Substitutions in a minibinder against a Spirochaetota nucleotidyl transferase

One leucine stands out on the target, a polymerase nucleotidyl transferase domain-containing protein from Spirochaetota: helices 1 and 4 of the starting 88-residue minibinder both rest on it. All structures and binding outcomes here are computed predictions, not measurements.

Target sequence: MDAFEKIRYNGIKIDKETITVIARKYGIKELSVFGSSIRDDFNENSDIDFLVVFDSSKEISLFDLLEIEQYFEDKLGRRVDLVEADGLVNPIRKKEILNTKMVLYVA

Starting binder: MSKEEKEERFEELVKFVSKMIRLAEDLPEEALPEIEAQIRGKFVEAIEKGLPLEDAVEELAKEMEPEEAAKVYLKRAQKDLEKLLAAQ

Structure prediction before any mutation:
């Protein structure tokens, strides 16, 4: 089951074209879902967890991250947590996320 | 940029950097109000007294758990805050 099918099963409806718009604007290299978004215990109260990797040549401000988060919240109608792979400092948690993520978009 | 717009953007920055620290460190959502208060208070103090924002970041990071993740995002917030304060 690919990532779009998995999150659609959990009621998360977003298409690749919607992701591509924001990804091209900010230089997103990879966007993935992880955490409860891809588990069977996902429900109407769950936040959607995105893992983002930016093009290494891009300087992304916190205001840029906020705009990206708001874009997805507007499109999805629920709270979104945007996590940067390079911002994960706990190596055990980082390894777990990277091993279980499901990729939605690659530039 | 008006004074009101700068104040609104400052609050957005405080709330968002606090969220990023919480998420990076896997802290509970209940931690957000205290993180926000610490960051807001230290940055406001530095701005009002003309103190270096770099020193504010170092002091904040030492008081946060874990210090390393907080420092990464606080340094990015410092850069954005400097741009905000310089905006005309």
């Amino acid at each position: 089951m690919d990532a779009f099918e998995k999150i659609r099963y959990n009621g998360i409806k977003i298409d690749k074209e919607t992701i591509t718009v924001i990804a091209r604007k900010y230089g997103i290299k990879e966007l993935s879902v992880f955490g409860s978004s891809i588990r069977d215990d996902f429900n109407e109260n769950s936040d959607i967890d995105f893992l983002v990797v930016f093009d290494s040549s891009k300087e992304i401000s916190l205001f840029d991250l906020l705009e990206i988060e708001q874009y997805f919240e507007d499109k999805l109608g629920r709270r979104v947590d945007l996590v940067e792979a390079d911002g994960l400092v706990n190596p055990i948690r980082k390894k777990e996320i990277l091993n279980t993520k499901m990729v939605l978009y690659v530039a | 940029m008006s004074k009101e717009e700068k104040e609104e953007r400052f609050e957005e920055l405080v709330k968002f950097v606090s969220k990023m620290i919480r998420l990076a460190e896997d802290l509970p959502e209940e931690a957000l109000p205290e993180i926000e208060a610490q960051i807001r208070g230290k940055f406001v103090e530095a701005i009002e007294k003309g103190l270096p924002l770099e020193d504010a970041v170092e002091e904040l990071a030492k008081e946060m758990e874990p210090e390393e993740a907080a420092k990464v995002y606080l340094k990015r917030a410092q850069k954005d805050l400097e741009k905000l304060l310089a905006a005309q």

That leucine is target Leu62, which forms a hydrophobic patch with Phe63, Leu65 and Leu66, bordered by acidic Glu69, Asp81 and Glu84. Each mutant is compared with the template, the best binder so far.

The first mutant, p.Leu13Glu + p.Val17Leu + p.Met20Phe + p.Asp80Glu, is a far poorer predicted binder. No reliable complex emerges. In the template, binder Leu13 covers target Leu62 and Phe63, so a charge there is a plausible culprit, though the substitutions cannot be separated.

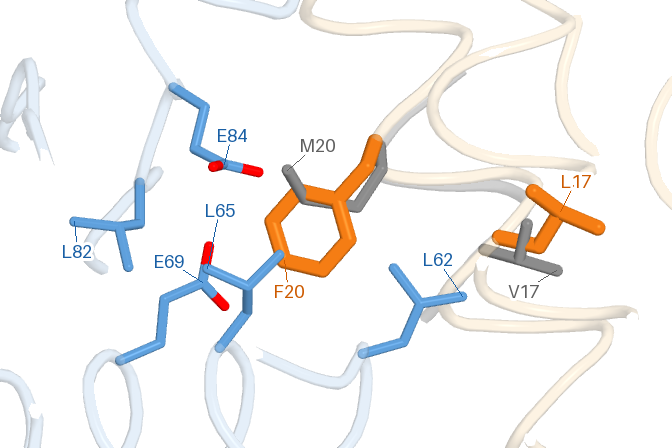
Binder p.Met20Phe and p.Val17Leu near target Leu62, Leu65 and Leu82, with old side chains gray, new ones orange and target residues blue. Here and below, any dashes link polar atoms that lie close in one sampled model; a bond that most other predictions lack is treated as absent in the text.

With p.Met64Leu, predicted binding is improved, and this becomes the template. Neither side chain at this helix 3 position steadily touches the target, so contacts do not explain the gain.

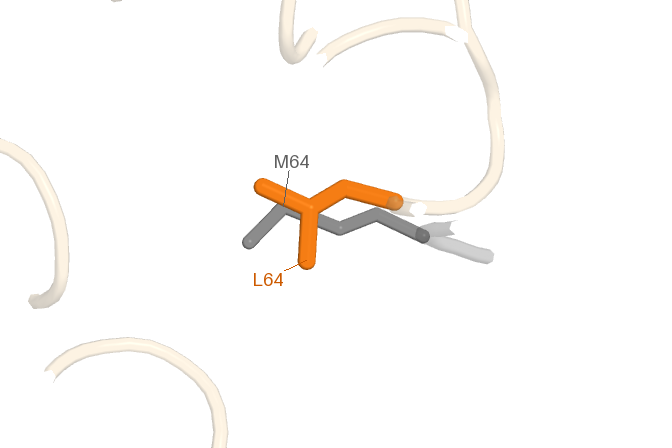
Binder p.Met64Leu, with no target residue near enough to draw.

The loop substitution p.Asp26Glu leaves predicted binding essentially unchanged. The longer acid trades a salt bridge with target Arg93 for a hydrogen bond to Asn90, while still leaning on Arg93. The exchange appears even, and the template stays.

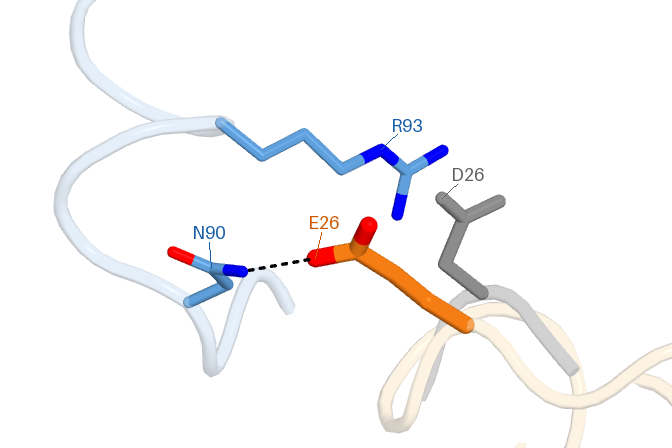
Binder p.Asp26Glu with target Asn90 and Arg93.

For p.Phe16Asp + p.Lys19Leu + p.Leu23Pro + p.Pro66Ser, the predicted effect is strongly negative. The model cannot place this binder with confidence. Likely problems in helix 1 include an acid facing the target's leucines, a helix-breaking proline, and removal of the lysine that pairs with target Glu69 and Asp81.

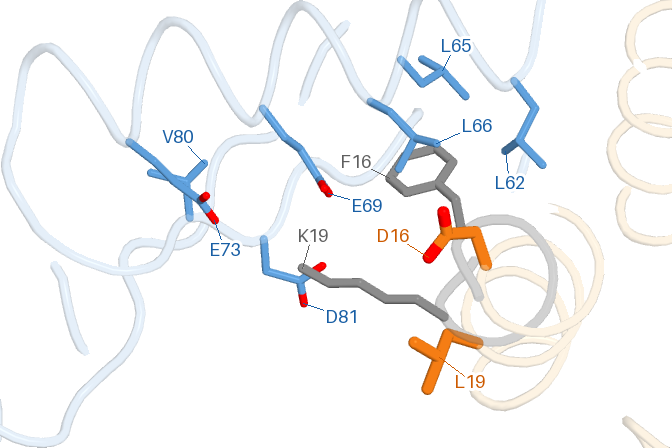
Binder p.Phe16Asp and p.Lys19Leu near target Leu62, Leu66, Glu69 and Asp81.

The pair p.Leu23Lys + p.Arg76His is predicted to impair binding severely. Binder Lys23 gains salt bridges with target Asp49 and Asp81 but lacks the leucine's contact with Val83. In helix 4, His76 keeps target Leu62 while losing the arginine's bonds to Glu84 and the Ile60 backbone. Binder Tyr73 also loses its links to target Leu62 and Glu84. New charge pairs evidently guarantee nothing.

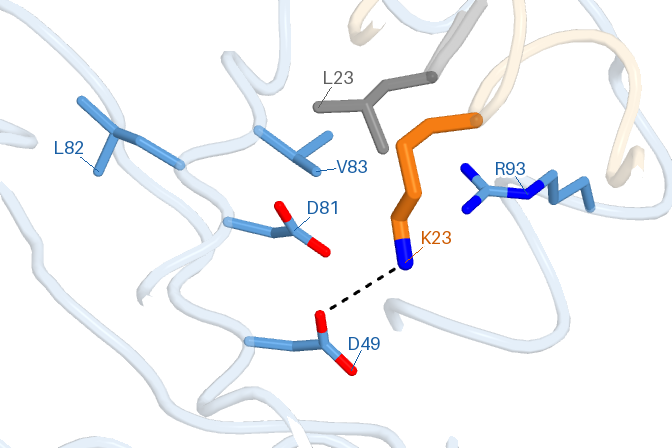
Binder p.Leu23Lys with target Asp49, Asp81, Val83 and Arg93.

With p.Arg76Met, predicted binding is about the same, and the template is retained. Methionine also gives up the arginine's polar bonds, but lies against target Ser61 and Leu62. Those bonds therefore seem dispensable when a long nonpolar chain fills the space.

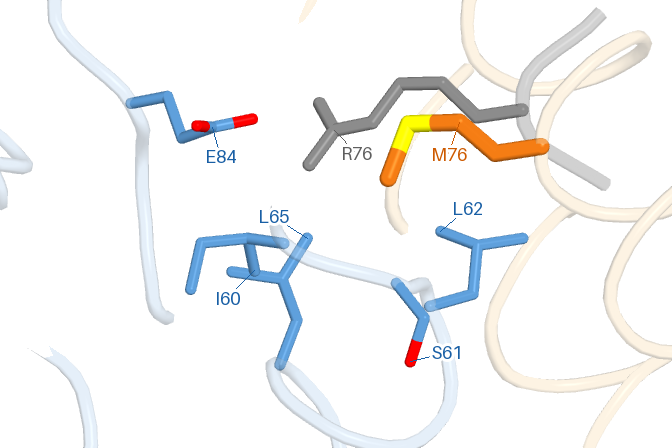
Binder p.Arg76Met with target Ile60, Ser61, Leu62 and Glu84.

The mutant p.Phe16Val + p.Ile39Val is expected to be a stronger binder and takes over as template. Binder Val16 keeps target Leu62 and Leu66 but releases Leu65, which binder Met20 now packs against. Binder Lys19 and Tyr73 add packing on target Glu69 and Glu84, respectively. A smaller side chain may let its neighbors settle closer, although position 39, in helix 2 and without steady target contact, could contribute.

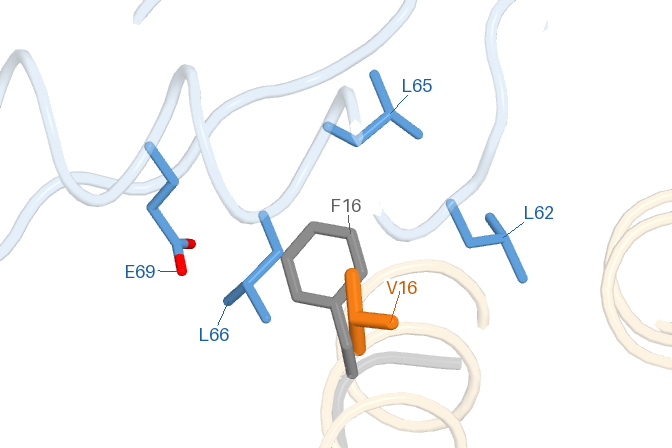
Binder p.Phe16Val with target Leu62, Leu65, Leu66 and Glu69.

Next, p.Val16Trp sharply reduces predicted binding. Tryptophan reaches target Leu65 again, but binder Met20 loses that contact, Lys19 stops packing on target Glu69, and binder Tyr73 loses its hydrogen bond to target Glu84. This single substitution supports the inference that bulk here crowds out other interactions.

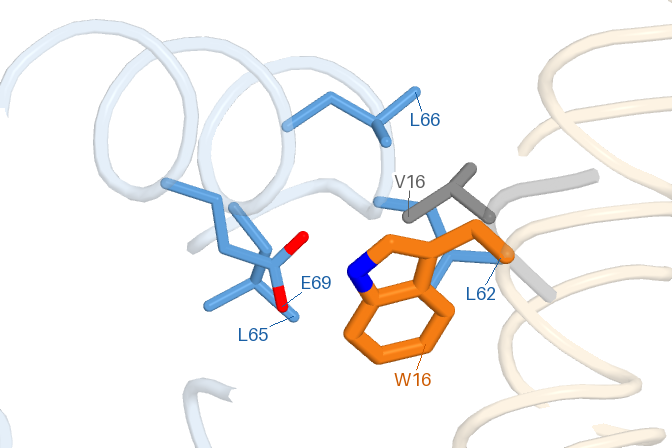
Binder p.Val16Trp with target Leu62, Leu65, Leu66 and Glu69.

Combining p.Glu12Asp + p.Asp26Glu + p.Tyr73Gln + p.Arg76Pro gives a much poorer predicted binder. Its placement is too uncertain to read contacts. Proline probably distorts helix 4, and glutamine removes the ring that lies against target Leu62, Glu84 and Gly87.

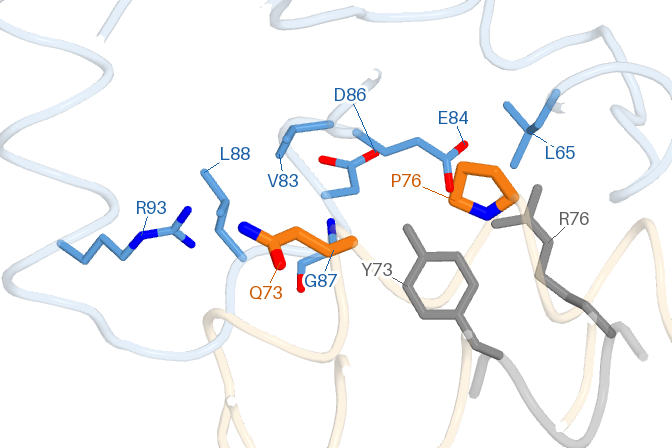
Binder p.Arg76Pro and p.Tyr73Gln, overlaid on the template's pose, near target Leu65, Glu84 and Gly87.

The set p.Lys15Tyr + p.Asp26Glu + p.Glu29Pro + p.Glu67Asn is predicted to improve binding and is carried forward. Where binder Lys15 had no steady contact, tyrosine packs on target Leu66 and hydrogen-bonds to Glu69, suiting a boundary between nonpolar and charged surface. Binder Pro29 removes both a salt bridge with target Arg79 and a likely repulsion from Asp47. Binder Asn67 replaces Ala69 against target Val89, and binder Glu26 again reaches target Asn90. That last substitution was neutral alone earlier, so the others probably matter more, but none is isolated.

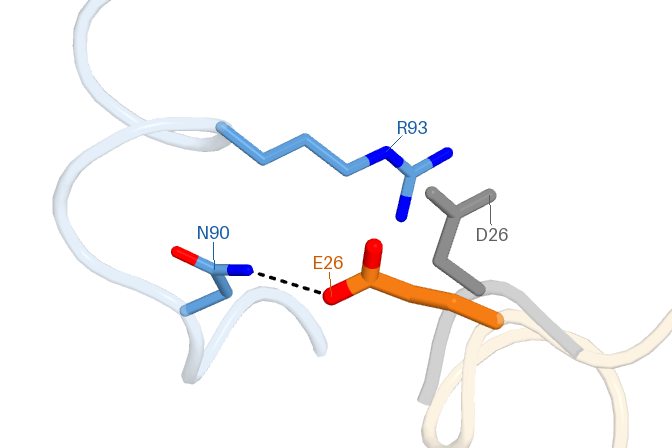
Binder p.Asp26Glu with target Asn90 and Arg93.

With p.Glu12Phe + p.Glu26Phe + p.Tyr73Arg + p.Asp80Leu, predicted binding is greatly reduced. No dependable binding mode is found. The replaced binder residues 26, 73 and 80 had hydrogen-bonded to target Asn90, Glu84 and the Leu62 backbone, respectively. Phenylalanine and leucine side chains cannot make such bonds, which may be part of the cost.

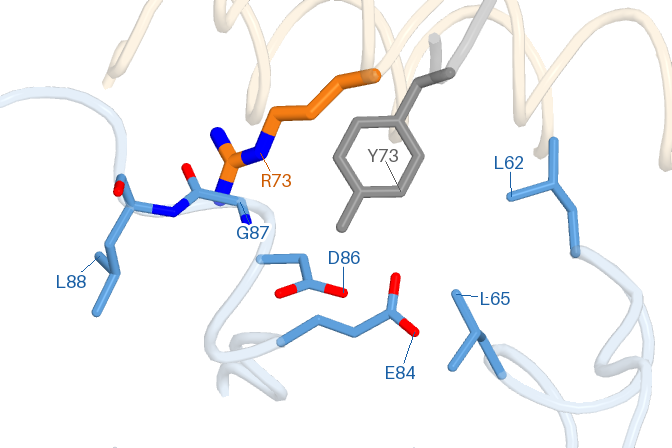
Binder p.Tyr73Arg, overlaid on the template's pose, near target Leu62, Glu84 and Gly87.

The predicted effect of p.Arg9Met + p.Lys19Tyr + p.Met20Lys + p.Arg76Asn is also heavily negative. Binder Tyr19 hydrogen-bonds to target Asp81 but forfeits both of the lysine's salt bridges. Binder Lys20 picks up target Glu69, at the price of a charge beside Leu65, and binder Asn76 retains only target Leu62. Moving the positive charge along helix 1 apparently fails to compensate.

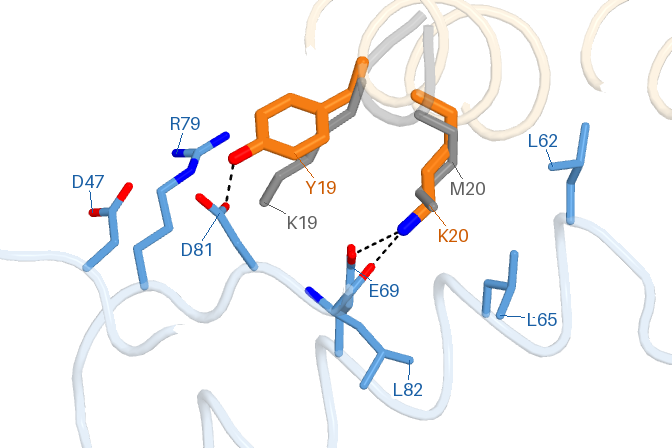
Binder p.Lys19Tyr and p.Met20Lys with target Leu65, Glu69, Asp81 and Leu82.

The mutant p.Arg9Ser + p.Tyr15Trp + p.Tyr73Trp + p.Lys79Asn is expected to be a far weaker binder. Both tryptophans still touch the target's leucines, but the tyrosines' hydrogen bonds to Glu69 and Glu84 disappear. Binder Asn79 only grazes target Glu59, where lysine made a salt bridge. Larger rings seem not to repay these polar losses.

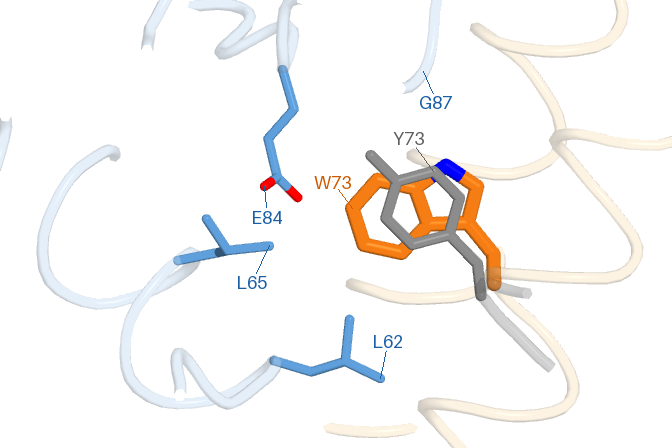
Binder p.Tyr73Trp with target Leu62, Leu65, Glu84 and Gly87.

Introducing p.Leu13Val + p.Lys19Arg + p.Arg76Ser + p.Asp80Glu is predicted to impair binding greatly. Binder Val13, Glu80 and Tyr73 all lose contact with target Leu62, and binder Ser76 lacks the arginine's polar bonds. Binder Arg19 keeps target Glu69 but loses Asp81 and the Val80 backbone. The thinner coverage of Leu62 plausibly contributes.

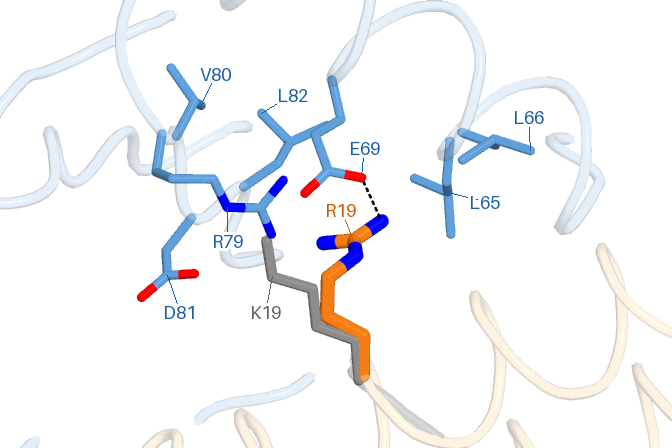
Binder p.Lys19Arg with target Glu69, Val80 and Asp81.

For p.Arg9Gln + p.Lys19Arg + p.Leu23Met + p.Glu26Asp, predicted binding is much reduced. Binder Arg19 now pairs with both target Glu69 and Asp81, yet lacks lysine's packing and its bond to the Val80 backbone. Binder Tyr15 loses its bond to target Glu69, while binder Met23 gains target Val83 and binder Asp26 swaps target Asn90 for the Arg93 salt bridge. Shape may matter alongside charge at position 19, though arginine is never tested alone.

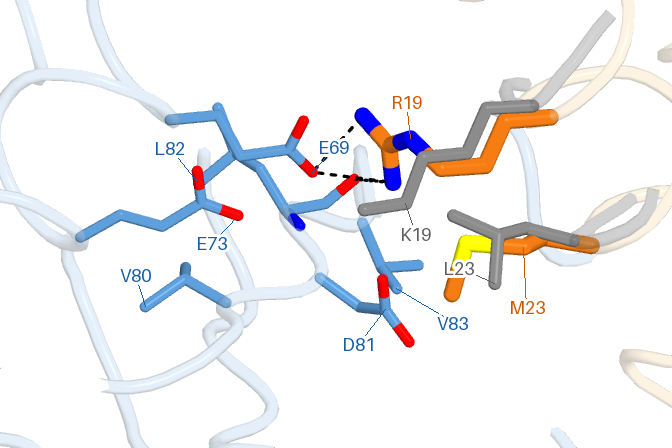
Binder p.Lys19Arg and p.Leu23Met with target Glu69, Val80, Asp81 and Val83.

With p.Glu30Ser, predicted binding is effectively unchanged. Neither residue at this helix 2 position holds a steady target contact, and the template stands.

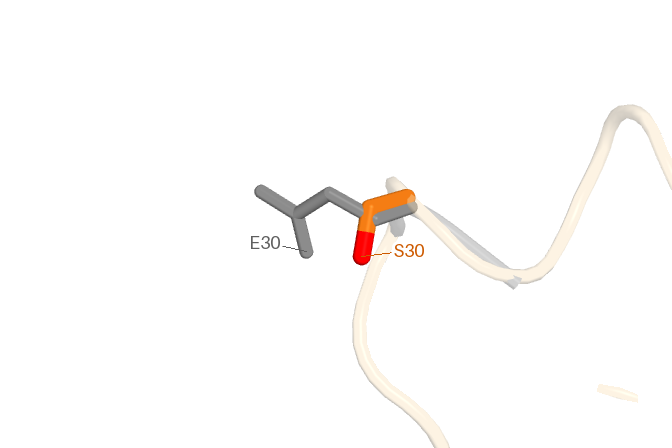
Binder p.Glu30Ser, with no target residue close enough to show.

The best design overall carries p.Lys15Tyr + p.Phe16Val + p.Asp26Glu + p.Glu29Pro + p.Ile39Val + p.Met64Leu + p.Glu67Asn. It is a far better predicted binder than the start, with a confidently modelled interface.

Final binder: MSKEEKEERFEELVYVVSKMIRLAEELPPEALPEIEAQVRGKFVEAIEKGLPLEDAVEELAKELEPNEAAKVYLKRAQKDLEKLLAAQ

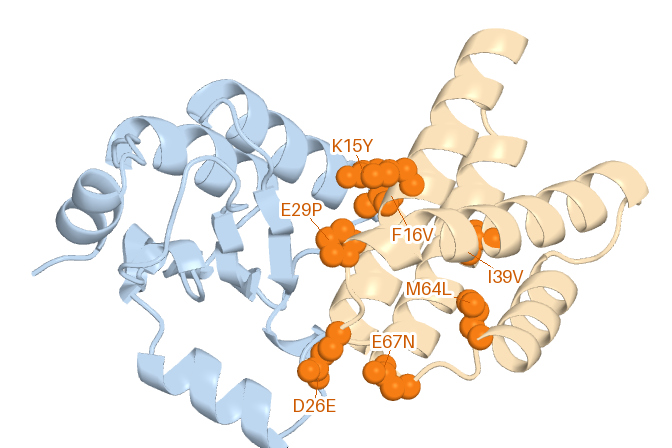
The final complex, with the target pale blue, the binder pale orange and side chains changed from the start as orange spheres.

For this target, the predictions favor aliphatic side chains at binder positions 13, 16, 17 and 20 over the patch around target Leu62, with a small one at 16. At the rim they favor binder Tyr15 and Tyr73 bonding to target Glu69 and Glu84, binder Lys19 bridging target Glu69 and Asp81, and binder Asp80 reaching the target's Leu62 backbone. Binder position 76 accepts arginine or methionine, and position 26 either acid. The clearest thing to avoid is tryptophan at 16. Less certainly, since the evidence comes from combined substitutions, the predictions disfavor charges on the hydrophobic patch, prolines in helices 1 and 4, and replacing Lys19 or either tyrosine.